Interviewer: The target is a leucine-rich repeat protein from Prevotella sp., and the chain shown may be only one of its domains. The binder is a minibinder of 74 residues.
Target sequence: MNTSLTEEEKQIILQAESNRVSGGIYSEDGHRLLKVLGHQEHFEVKYGVTTICDGALGYHAYLRDVVLPTSVVNVGKCAFVHCPQLYKVEMQGVKYIGDMSFALCKSLTESSCQRLWKQSTTVPLLAADKYSKSH
Starting binder sequence: PRPIFSSKDIIIALYEFIKFIEEIVEQIEELAKQGKSEEDKEDLKEMAKQIKKDKEKFKKILDQFKREIKERKG

Folding the sequences together gives this model.
């Protein structure tokens, strides 16, 4: 399972017009979410997507909740990194969560996202962030 | 409660995090050069600014963590 962007997919992102209202940038076959741009508070990933690519939803300041259809199996590295208002992600079909996918998601709690607390690199980054604030 | 990670595990995670967000900011800055609207350019520049702030913050945390571990062993 490969969550990294290919060189062709990087060109798709660079050549795509921004879509601030209607959603993300997807691969030509519709199975991969490559990038989301805009100020969404709520985002629903298109049906048929299997993979959230590395970094695809990272650094979204206003994102509060995300719905992944059950077809999504893979979530890439840093896919939701630094989404400070994100408090809910529906991901029932997900089997693989890449490193640091939810790092710096301050509004997620252990009780709401038990899978996230099993990711070794995500938990250390949350702990390091809390250590910095307490000093 | 989860097990406490070793000092090496934390250092490795910090190195990897810094590396990944450096890759992300490079991608975002490239997009900003090719953005079509001024609104999109401003959003990408703001995103890149936040990524760079995180990079500086976590580089400082990494340096402090390495220094404290070295002092305890020396």
């Amino acid at each position: 399972m490969n969550t990294s962007l290919t060189e062709e997919e990087k060109q798709i992102i660079l050549q795509a017009e921004s879509n601030r209202v209607s959603g993300g940038i997807y691969s030509e076959d519709g199975h991969r979410l490559l990038k989301v741009l805009g100020h969404q508070e709520h985002f629903e990933v298109k049906y048929g997507v299997t993979t959230i690519c590395d970094g695809a939803l990272g650094y979204h300041a206003y994102l509060r909740d995300v719905v992944l259809p059950t077809s999504v199996v893979n979530v890439g590295k840093c896919a939701f990194v630094h989404c400070p208002q994100l408090y809910k992600v529906e991901m029932q079909g997900v089997k693989y969560i890449g490193d640091m996918s939810f790092a710096l998601c301050k509004s997620l709690t252990e009780s709401s996202c038990q899978r996230l607390w099993k990711q070794s690199t995500t938990v250390p980054l949350l702990a390091a962030d809390k250590y910095s604030k307490s000093h | 409660p989860r097990p406490i990670f070793s000092s090496k595990d934390i250092i490795i995670a910090l190195y990897e995090f810094i590396k990944f967000i450096e890759e992300i900011v490079e991608q975002i800055e490239e997009l900003a050069k090719q953005g079509k609207s001024e609104e999109d350019k401003e959003d990408l520049k703001e995103m890149a600014k936040q990524i760079k702030k995180d990079k500086e913050k976590f580089k400082k945390i990494l340096d402090q963590f390495k220094r404290e571990i070295k002092e305890r062993k020396g």
What does the binding site look like?

Designer: It is a mixed surface. The target's V81, M100, L104 and L125 form a greasy patch, and its Y59 and H82 sit beside that as a partly polar area. The target's I13 and L14 offer another greasy spot, while its S18, R20 and H39 make a polar corner. The binder lays two helices across all this. On helix 1, F17 covers the greasy patch and L31 reaches I13 and L14. On helix 2, D54 hydrogen-bonds to Y59 and H82, and D43 to H39.

Interviewer: How firm is any of this?

Designer: The structures and the binding effects alike are computed, not measured, so whether any of these designs really binds is unknown. Each mutant is compared with the reference, meaning the best design so far, which at first is the starting binder.

Interviewer: Take the mutant with F5V, D40M and F58L. In the reference, F5 packs against the target's V123 and P124, D40 lightly touches S18 and R20, and F58 rests on L104 and D129. Should it be considered a gain-of-binding variant?

Designer: No, it is predicted to lose binding, by a large margin. V5 keeps only a slight touch on V123, M40 brushes I13, A16, E17, S18 and L37, and L58 has no lasting contact. The binder also shifts on the target. A likely reason is lost aromatic bulk at 5 and 58, but three edits came together and none can be singled out.

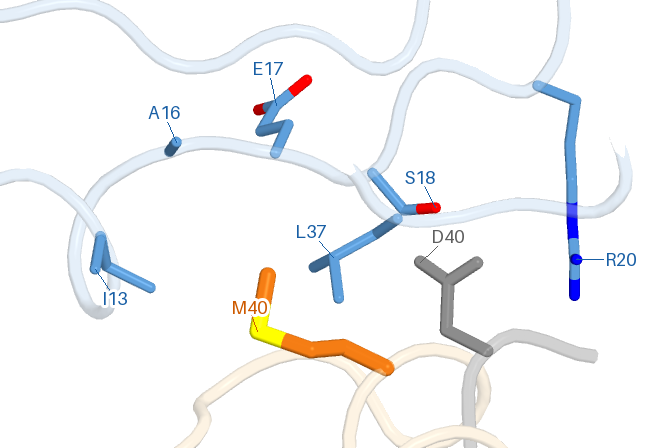
D40M in orange over the old side chain in gray, with the target's I13, A16, E17, S18, R20 and L37 in blue. Throughout, dashed lines are the polar contacts of just the one model drawn; the text counts only contacts that most of the models share.

Interviewer: The next mutant pairs R2L with D54F. R2 only grazes the target's W117, while D54 hydrogen-bonds to Y59 and H82 and packs on Y59. Is binding to the target worse or better?

Designer: Much worse, according to the prediction. The model finds no placement it trusts, so there are no new contacts to read. Phenylalanine's side chain cannot form the hydrogen bonds that D54 makes, which probably matters, though R2L changed too.

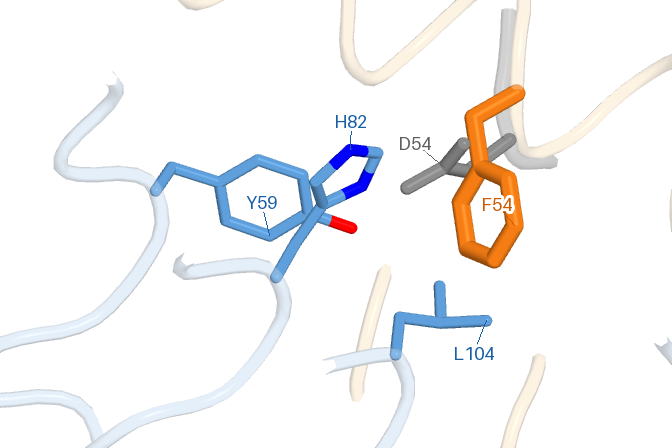
D54F laid onto the earlier design's pose, near the target's Y59, H82 and L104.

Interviewer: And D40Y with D54Q? That changes the light touch on S18 and R20, and again the residue bonded to Y59 and H82. Weaker or stronger?

Designer: Weaker, and the predicted drop is large. Once more the binder is not placed reliably. Glutamine can still hydrogen-bond, but it is longer than aspartate and has no charge, so polarity alone may not be enough at 54. D40Y could share the blame.

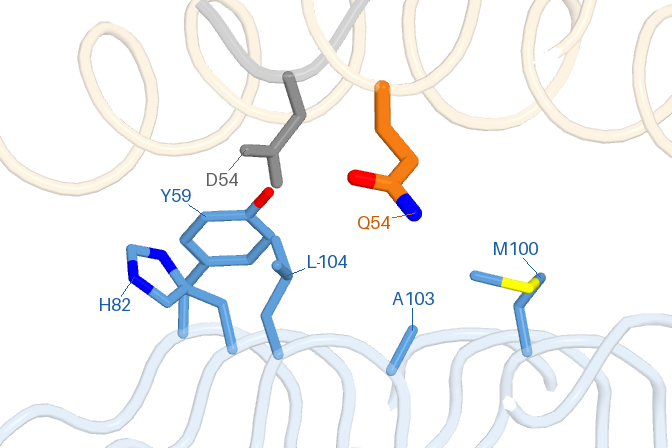
D54Q beside the target's Y59, H82, M100, A103 and L104.

Interviewer: Now F17L and E39D. F17 packs on the target's V81, M100, L104 and L125, and E39 just reaches R20. Should this mutant be considered a gain of binding?

Designer: No, the model expects a large loss. L17 holds on to M100 alone, D39 has no stable partner, the pose moves, and E68 gives up its hydrogen bond to the target's Y131. Leucine is smaller than phenylalanine and has no ring, so it probably fills the greasy patch less well. E39D still clouds the reading.

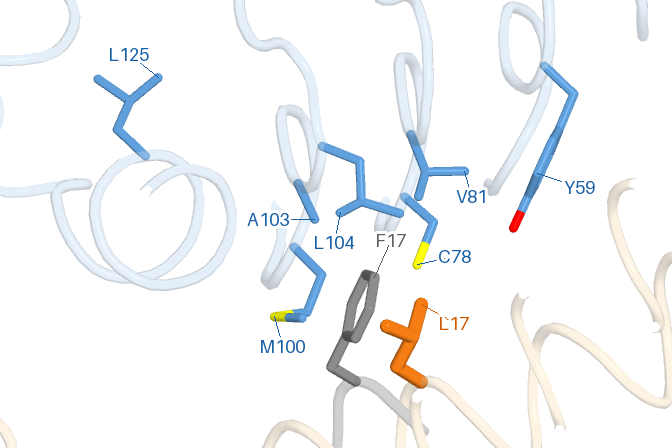
F17L against the target's Y59, C78, V81, M100, A103, L104 and L125.

Interviewer: The mutant after that carries R2V, I28L and E39M. All three old residues touch the target only lightly: R2 at W117, I28 at K35, E39 at R20. Is binding worse or better?

Designer: Far worse, as predicted. No dependable pose comes out, and the contacts don't explain why edits at such lightly used positions cost so much. The three cannot be separated here.

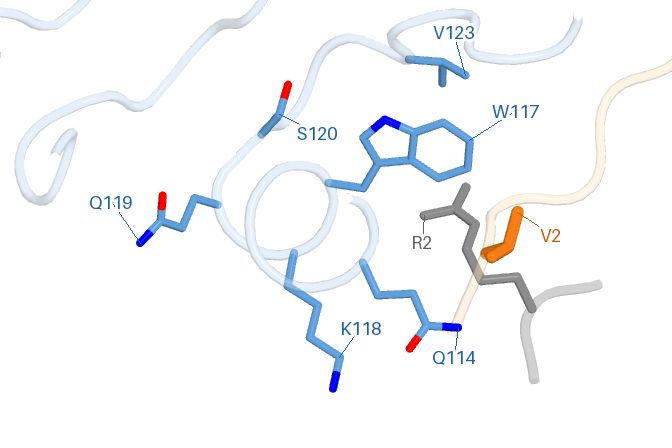
R2V near the target's Q114, W117, K118, Q119, S120 and V123.

Interviewer: Then I51W with D54Q. I51 packs on the target's Y59, next to the hydrogen bonds D54 makes. Is the binder weaker or stronger with these edits?

Designer: Weaker by a wide margin, the prediction says, and the model cannot settle on how the binder sits. Tryptophan is much bulkier than isoleucine and may crowd Y59, but D54Q also removes a charge here, so the two effects stay tangled.

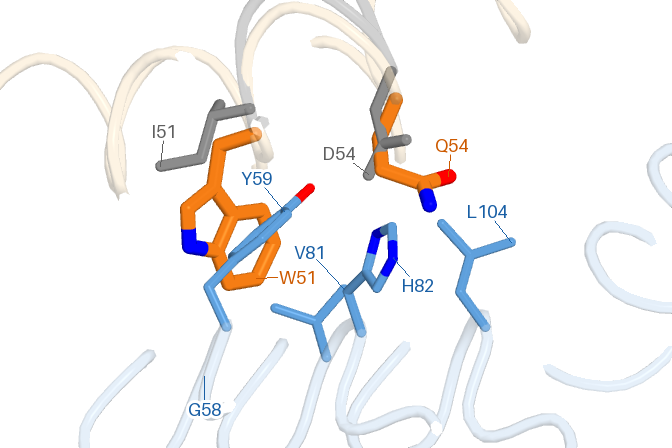
I51W and D54Q laid onto the earlier design's pose, with the target's G58, Y59, V81, H82 and L104.

Interviewer: F17 comes up again, this time as F17Q, together with Q27E. F17 is the ring on V81, M100, L104 and L125, and Q27 skims the target's L5, I13 and K35. Does this one gain binding?

Designer: No, a large loss is predicted, again without a credible pose. A polar glutamine is a poor match for a greasy patch, which is the likeliest reason, although Q27E was changed alongside it.

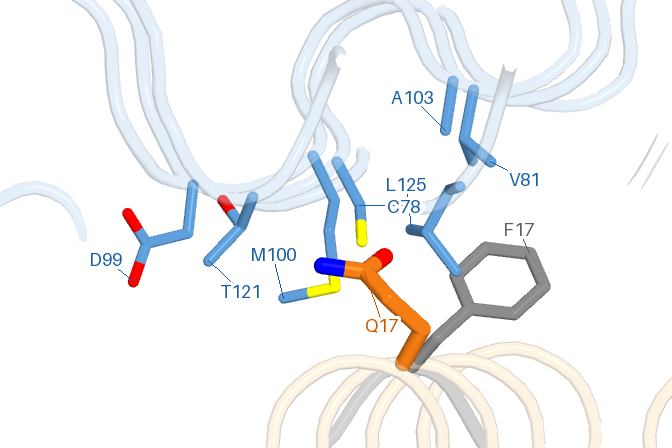
F17Q laid onto the earlier design's pose, facing the target's C78, V81, D99, M100, A103, T121 and L125.

Interviewer: The next mutant has F5I, I21V and I51F. F5 packs on V123 and P124, while I21 and I51 both pack on Y59. Better or worse?

Designer: Much worse in the prediction, and the interface is left unresolved. Two of the three edits alter the size of side chains against Y59, so a poorer fit there is plausible. Nothing isolates one of them.

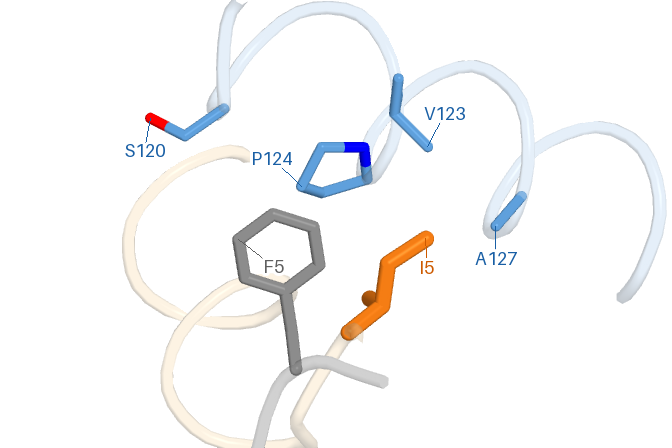
F5I with the target's S120, V123, P124 and A127.

Interviewer: L14F, F17A and D40N come next. L14 slightly touches the target's L125 and A128, F17 covers the greasy patch, and D40 is near S18 and R20. Weaker or stronger?

Designer: Weaker, with another large predicted fall and no clear binding pose. Alanine removes nearly all of the bulk at 17, so an unfilled patch is a fair guess. L14F and D40N may add to it.

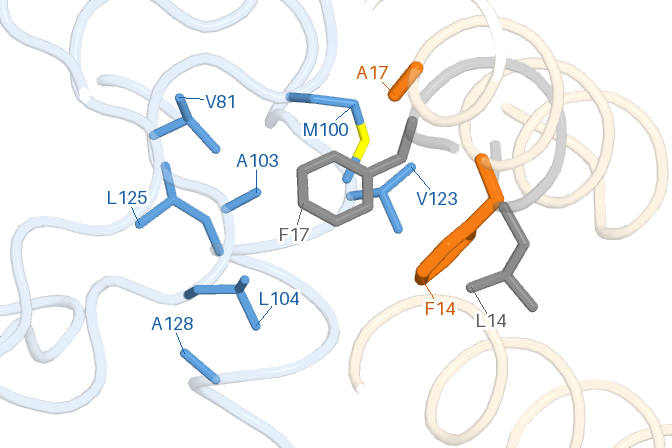
L14F and F17A near the target's V81, M100, A103, L104, V123, L125 and A128.

Interviewer: What about R2P with E39Q? The old residues touch W117 and R20, both faintly. Should it be considered a gain-of-binding variant?

Designer: No, binding is predicted to be neutral, so the reference stays. Neither P2 nor Q39 makes a lasting contact. Since the old side chains contributed little, there was probably little to lose.

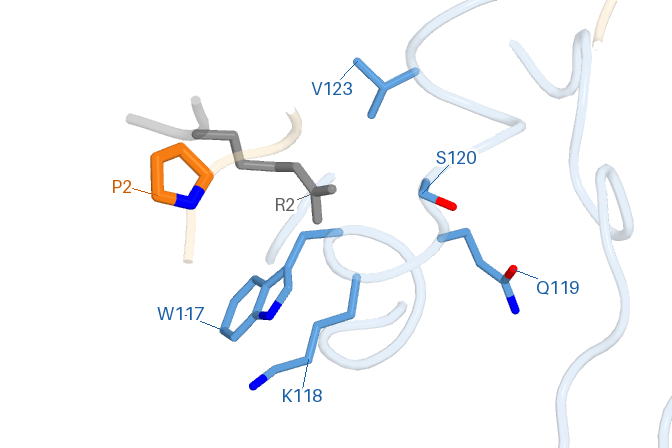
R2P beside the target's W117, K118, Q119, S120 and V123.

Interviewer: Now L31M, D43Q and I61L. L31 packs on I13 and L14, D43 hydrogen-bonds to H39, and I61 packs on the target's S132. Is binding worse or better?

Designer: Neither; the model sees it as essentially unchanged. M31 keeps both of its partners. Q43 packs on L37, G38 and H39, and its side chain hydrogen-bonds to the backbone of G38. L61 adds A128 to S132, and K36 now packs on E17. Each replacement can do much the same job as the old residue, which would explain the level result.

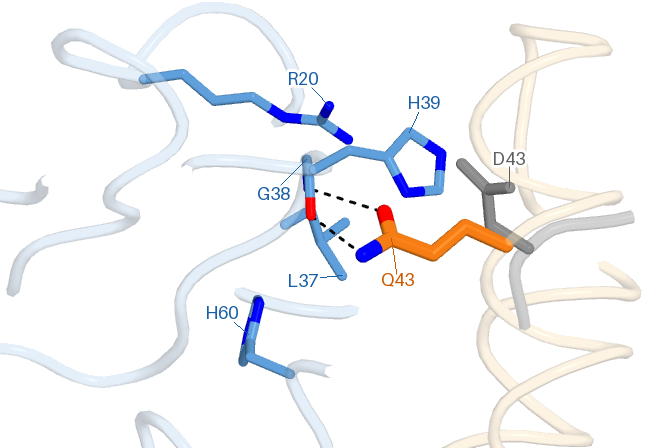
D43Q with the target's R20, L37, G38, H39 and H60.

Interviewer: The next mutant combines A13R, I24M and M47Q. A13 lightly touches the target's M100, T121, P124 and L125, I24 grazes V81, and M47 packs on Y59. Weaker or stronger?

Designer: Stronger, by a plain predicted margin, so all three edits carry forward into a new reference. R13 forms a salt bridge with the target's D99 and packs on P124. M24 packs on G55 and Y59, Q47 stays on Y59, and the side chain of K36 now hydrogen-bonds to the backbone of I13 and L14. Opposite charges meeting at R13 and D99 are a likely help, but the gain belongs to the set.

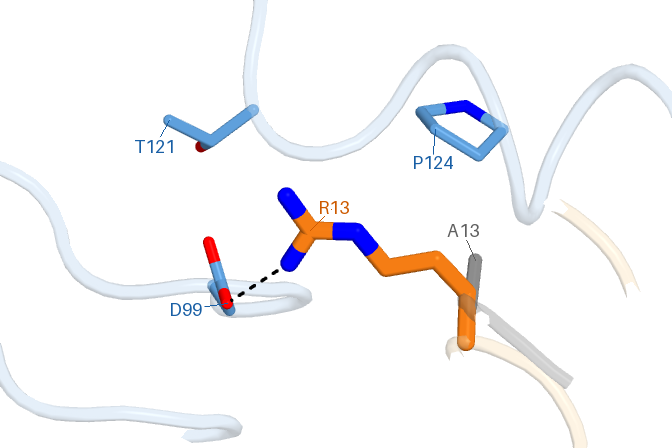
A13R near the target's D99, T121 and P124.

Interviewer: Against that new reference, consider F5I, K36W and E39L. F5 packs on V123 and P124. K36 hydrogen-bonds to the backbone of I13, L14 and A16 and packs on L37, and E39 now hydrogen-bonds to H39. Does the mutant gain binding?

Designer: No, it is predicted to come out about even. I5 loses its stable contacts, W36 packs on A16, E17 and L37, and L39 still packs on H39. The pose shifts, D43 loses its bond to H39, and Q64 leaves Y131. Perhaps the new greasy packing offsets the lost hydrogen bonds.

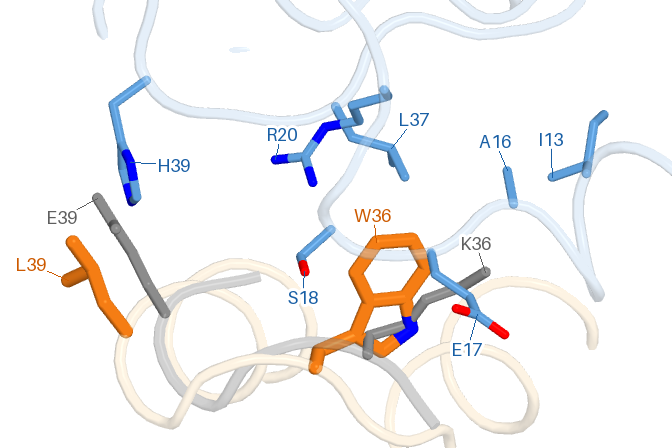
K36W and E39L around the target's I13, A16, E17, S18, R20, L37 and H39.

Interviewer: Then R2P, F5P and Q50T. R2 brushes W117 and V123, F5 packs on V123 and P124, and Q50 packs on Y59 and H82. Better or worse?

Designer: Neither; binding is predicted to hold level. P2 and P5 have no steady partners, while T50 still packs on Y59 and H82. Q34 comes off L14 and Q64 off Y131. The loop at 2 and 5 is probably a minor contributor.

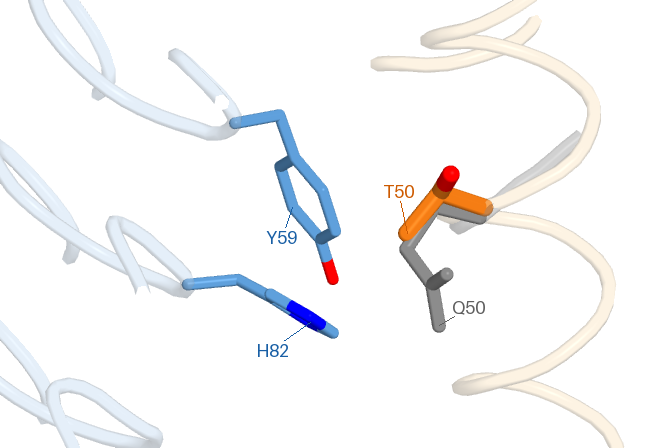
Q50T with the target's Y59 and H82.

Interviewer: The following mutant has I28N and L31I. I28 lightly touches K35, and L31 packs on I13 and L14. Is the binder weaker or stronger?

Designer: Stronger, again by a plain margin in the prediction. Both edits join the reference, on top of A13R, I24M and M47Q. N28 hydrogen-bonds to the target's K35, and I31 keeps I13 and L14. F5 and R13 also pack on L125, while Q64 lets go of Y131. A polar side chain probably suits a lysine better than a greasy one does, though L31I may contribute.

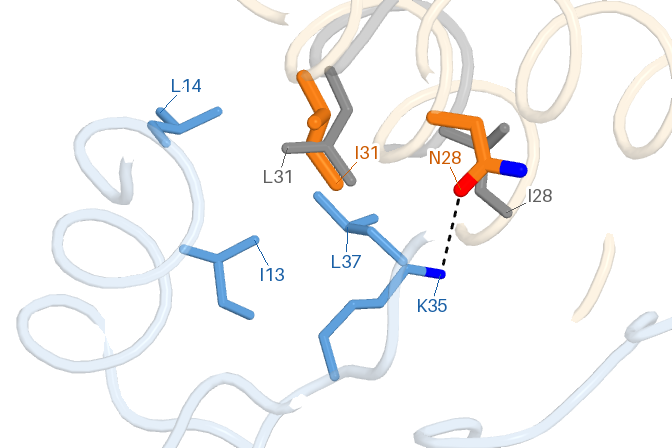
I28N and L31I near the target's I13, L14, K35 and L37.

Interviewer: D54 returns, as D54Y with E68S. D54 still bonds to Y59 and H82, and E68 has no stable contact in this reference. Should this be considered a gain of binding?

Designer: No, it is predicted to lose binding heavily. Y54 packs on the target's H82 and L104, but the hydrogen bonds to Y59 and H82 are gone, and S68 touches nothing lasting. Tyrosine is large and uncharged, so it likely cannot replace a small acid. E68 had little to lose, which points to D54Y without proving it.

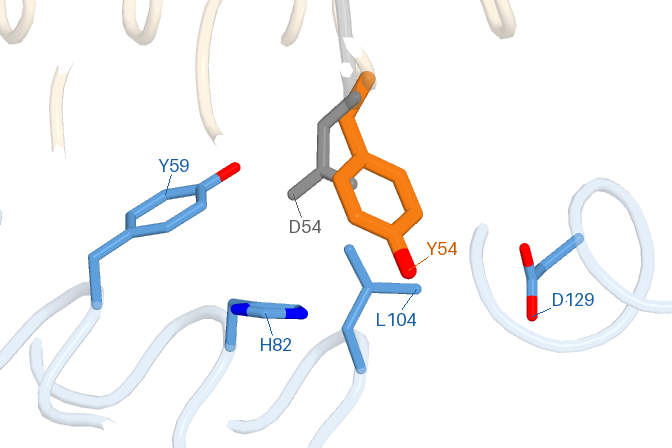
D54Y beside the target's Y59, H82, L104 and D129.

Interviewer: And R2V with D43E? R2 has no steady partner here, and D43 hydrogen-bonds to H39. Is binding worse or better?

Designer: Neither; it is predicted to be unchanged. V2 packs on W117, and E43 packs on G38 and H39 but loses the hydrogen bond. Glutamate keeps the charge on a longer side chain, which may be why little changes.

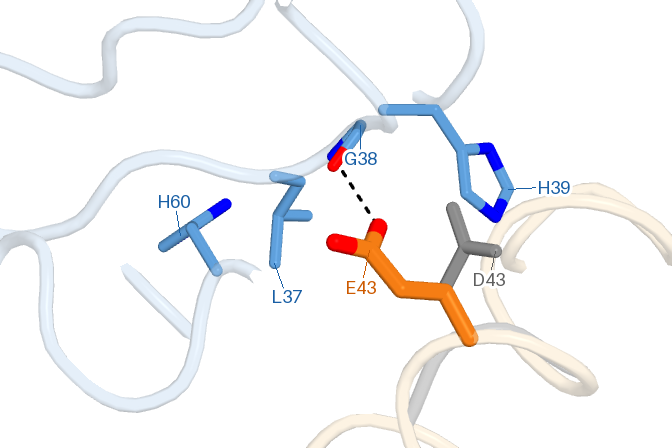
D43E with the target's L37, G38, H39 and H60.

Interviewer: Which design is the overall best, then?

Designer: The reference as it stands, which is the starting binder with A13R, I24M, M47Q, I28N and L31I. It is predicted to bind far better than the start, with a confidently modelled interface.
Final binder sequence: PRPIFSSKDIIIRLYEFIKFIEEMVEQNEEIAKQGKSEEDKEDLKEQAKQIKKDKEKFKKILDQFKREIKERKG

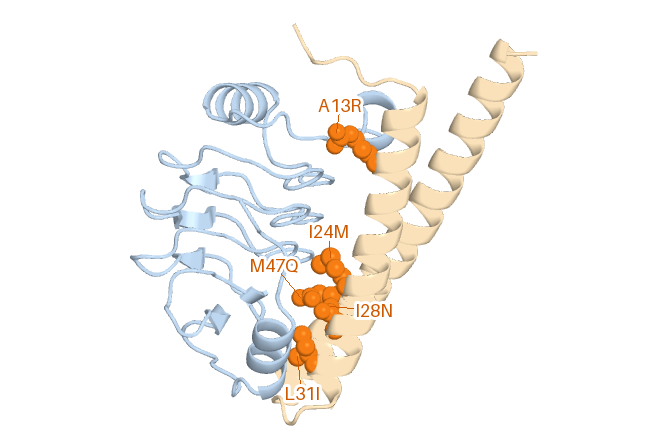
The whole final complex, target in pale blue and binder in pale orange, with the side chains that differ from the start as orange spheres.

Interviewer: What does this target want from a binder?

Designer: The predictions favor an aromatic side chain at 17, over the target's C78, V81 and M100. Leucine, glutamine and alanine all came with large losses there, though never as lone edits. They also favor a short acid at 54, bonded to Y59 and H82. Phenylalanine, glutamine and tyrosine all fared badly, so neither bulk nor polarity alone seems to replace it.

Interviewer: And around those two?

Designer: Arginine at 13 suits the target's D99, asparagine at 28 suits K35, and a greasy residue at 31 suits I13 and L14. Methionine at 24 and glutamine at 47 work alongside Y59. These came in sets, so their separate shares are unknown. In the final model D40 pairs with S18 and R20, and keeping that acid looks prudent, although every change to it had company.

Interviewer: Where is there freedom, and what should be avoided?

Designer: Positions 2, 5, 39, 43 and 50 each accept at least one substitution at no predicted cost, so they look like poor places to seek large gains. Avoid shrinking or polarizing 17, and avoid replacing the acid at 54. Be wary of large aromatics at 51, where tryptophan and phenylalanine both appeared in mutants that fell sharply, with other edits possibly to blame.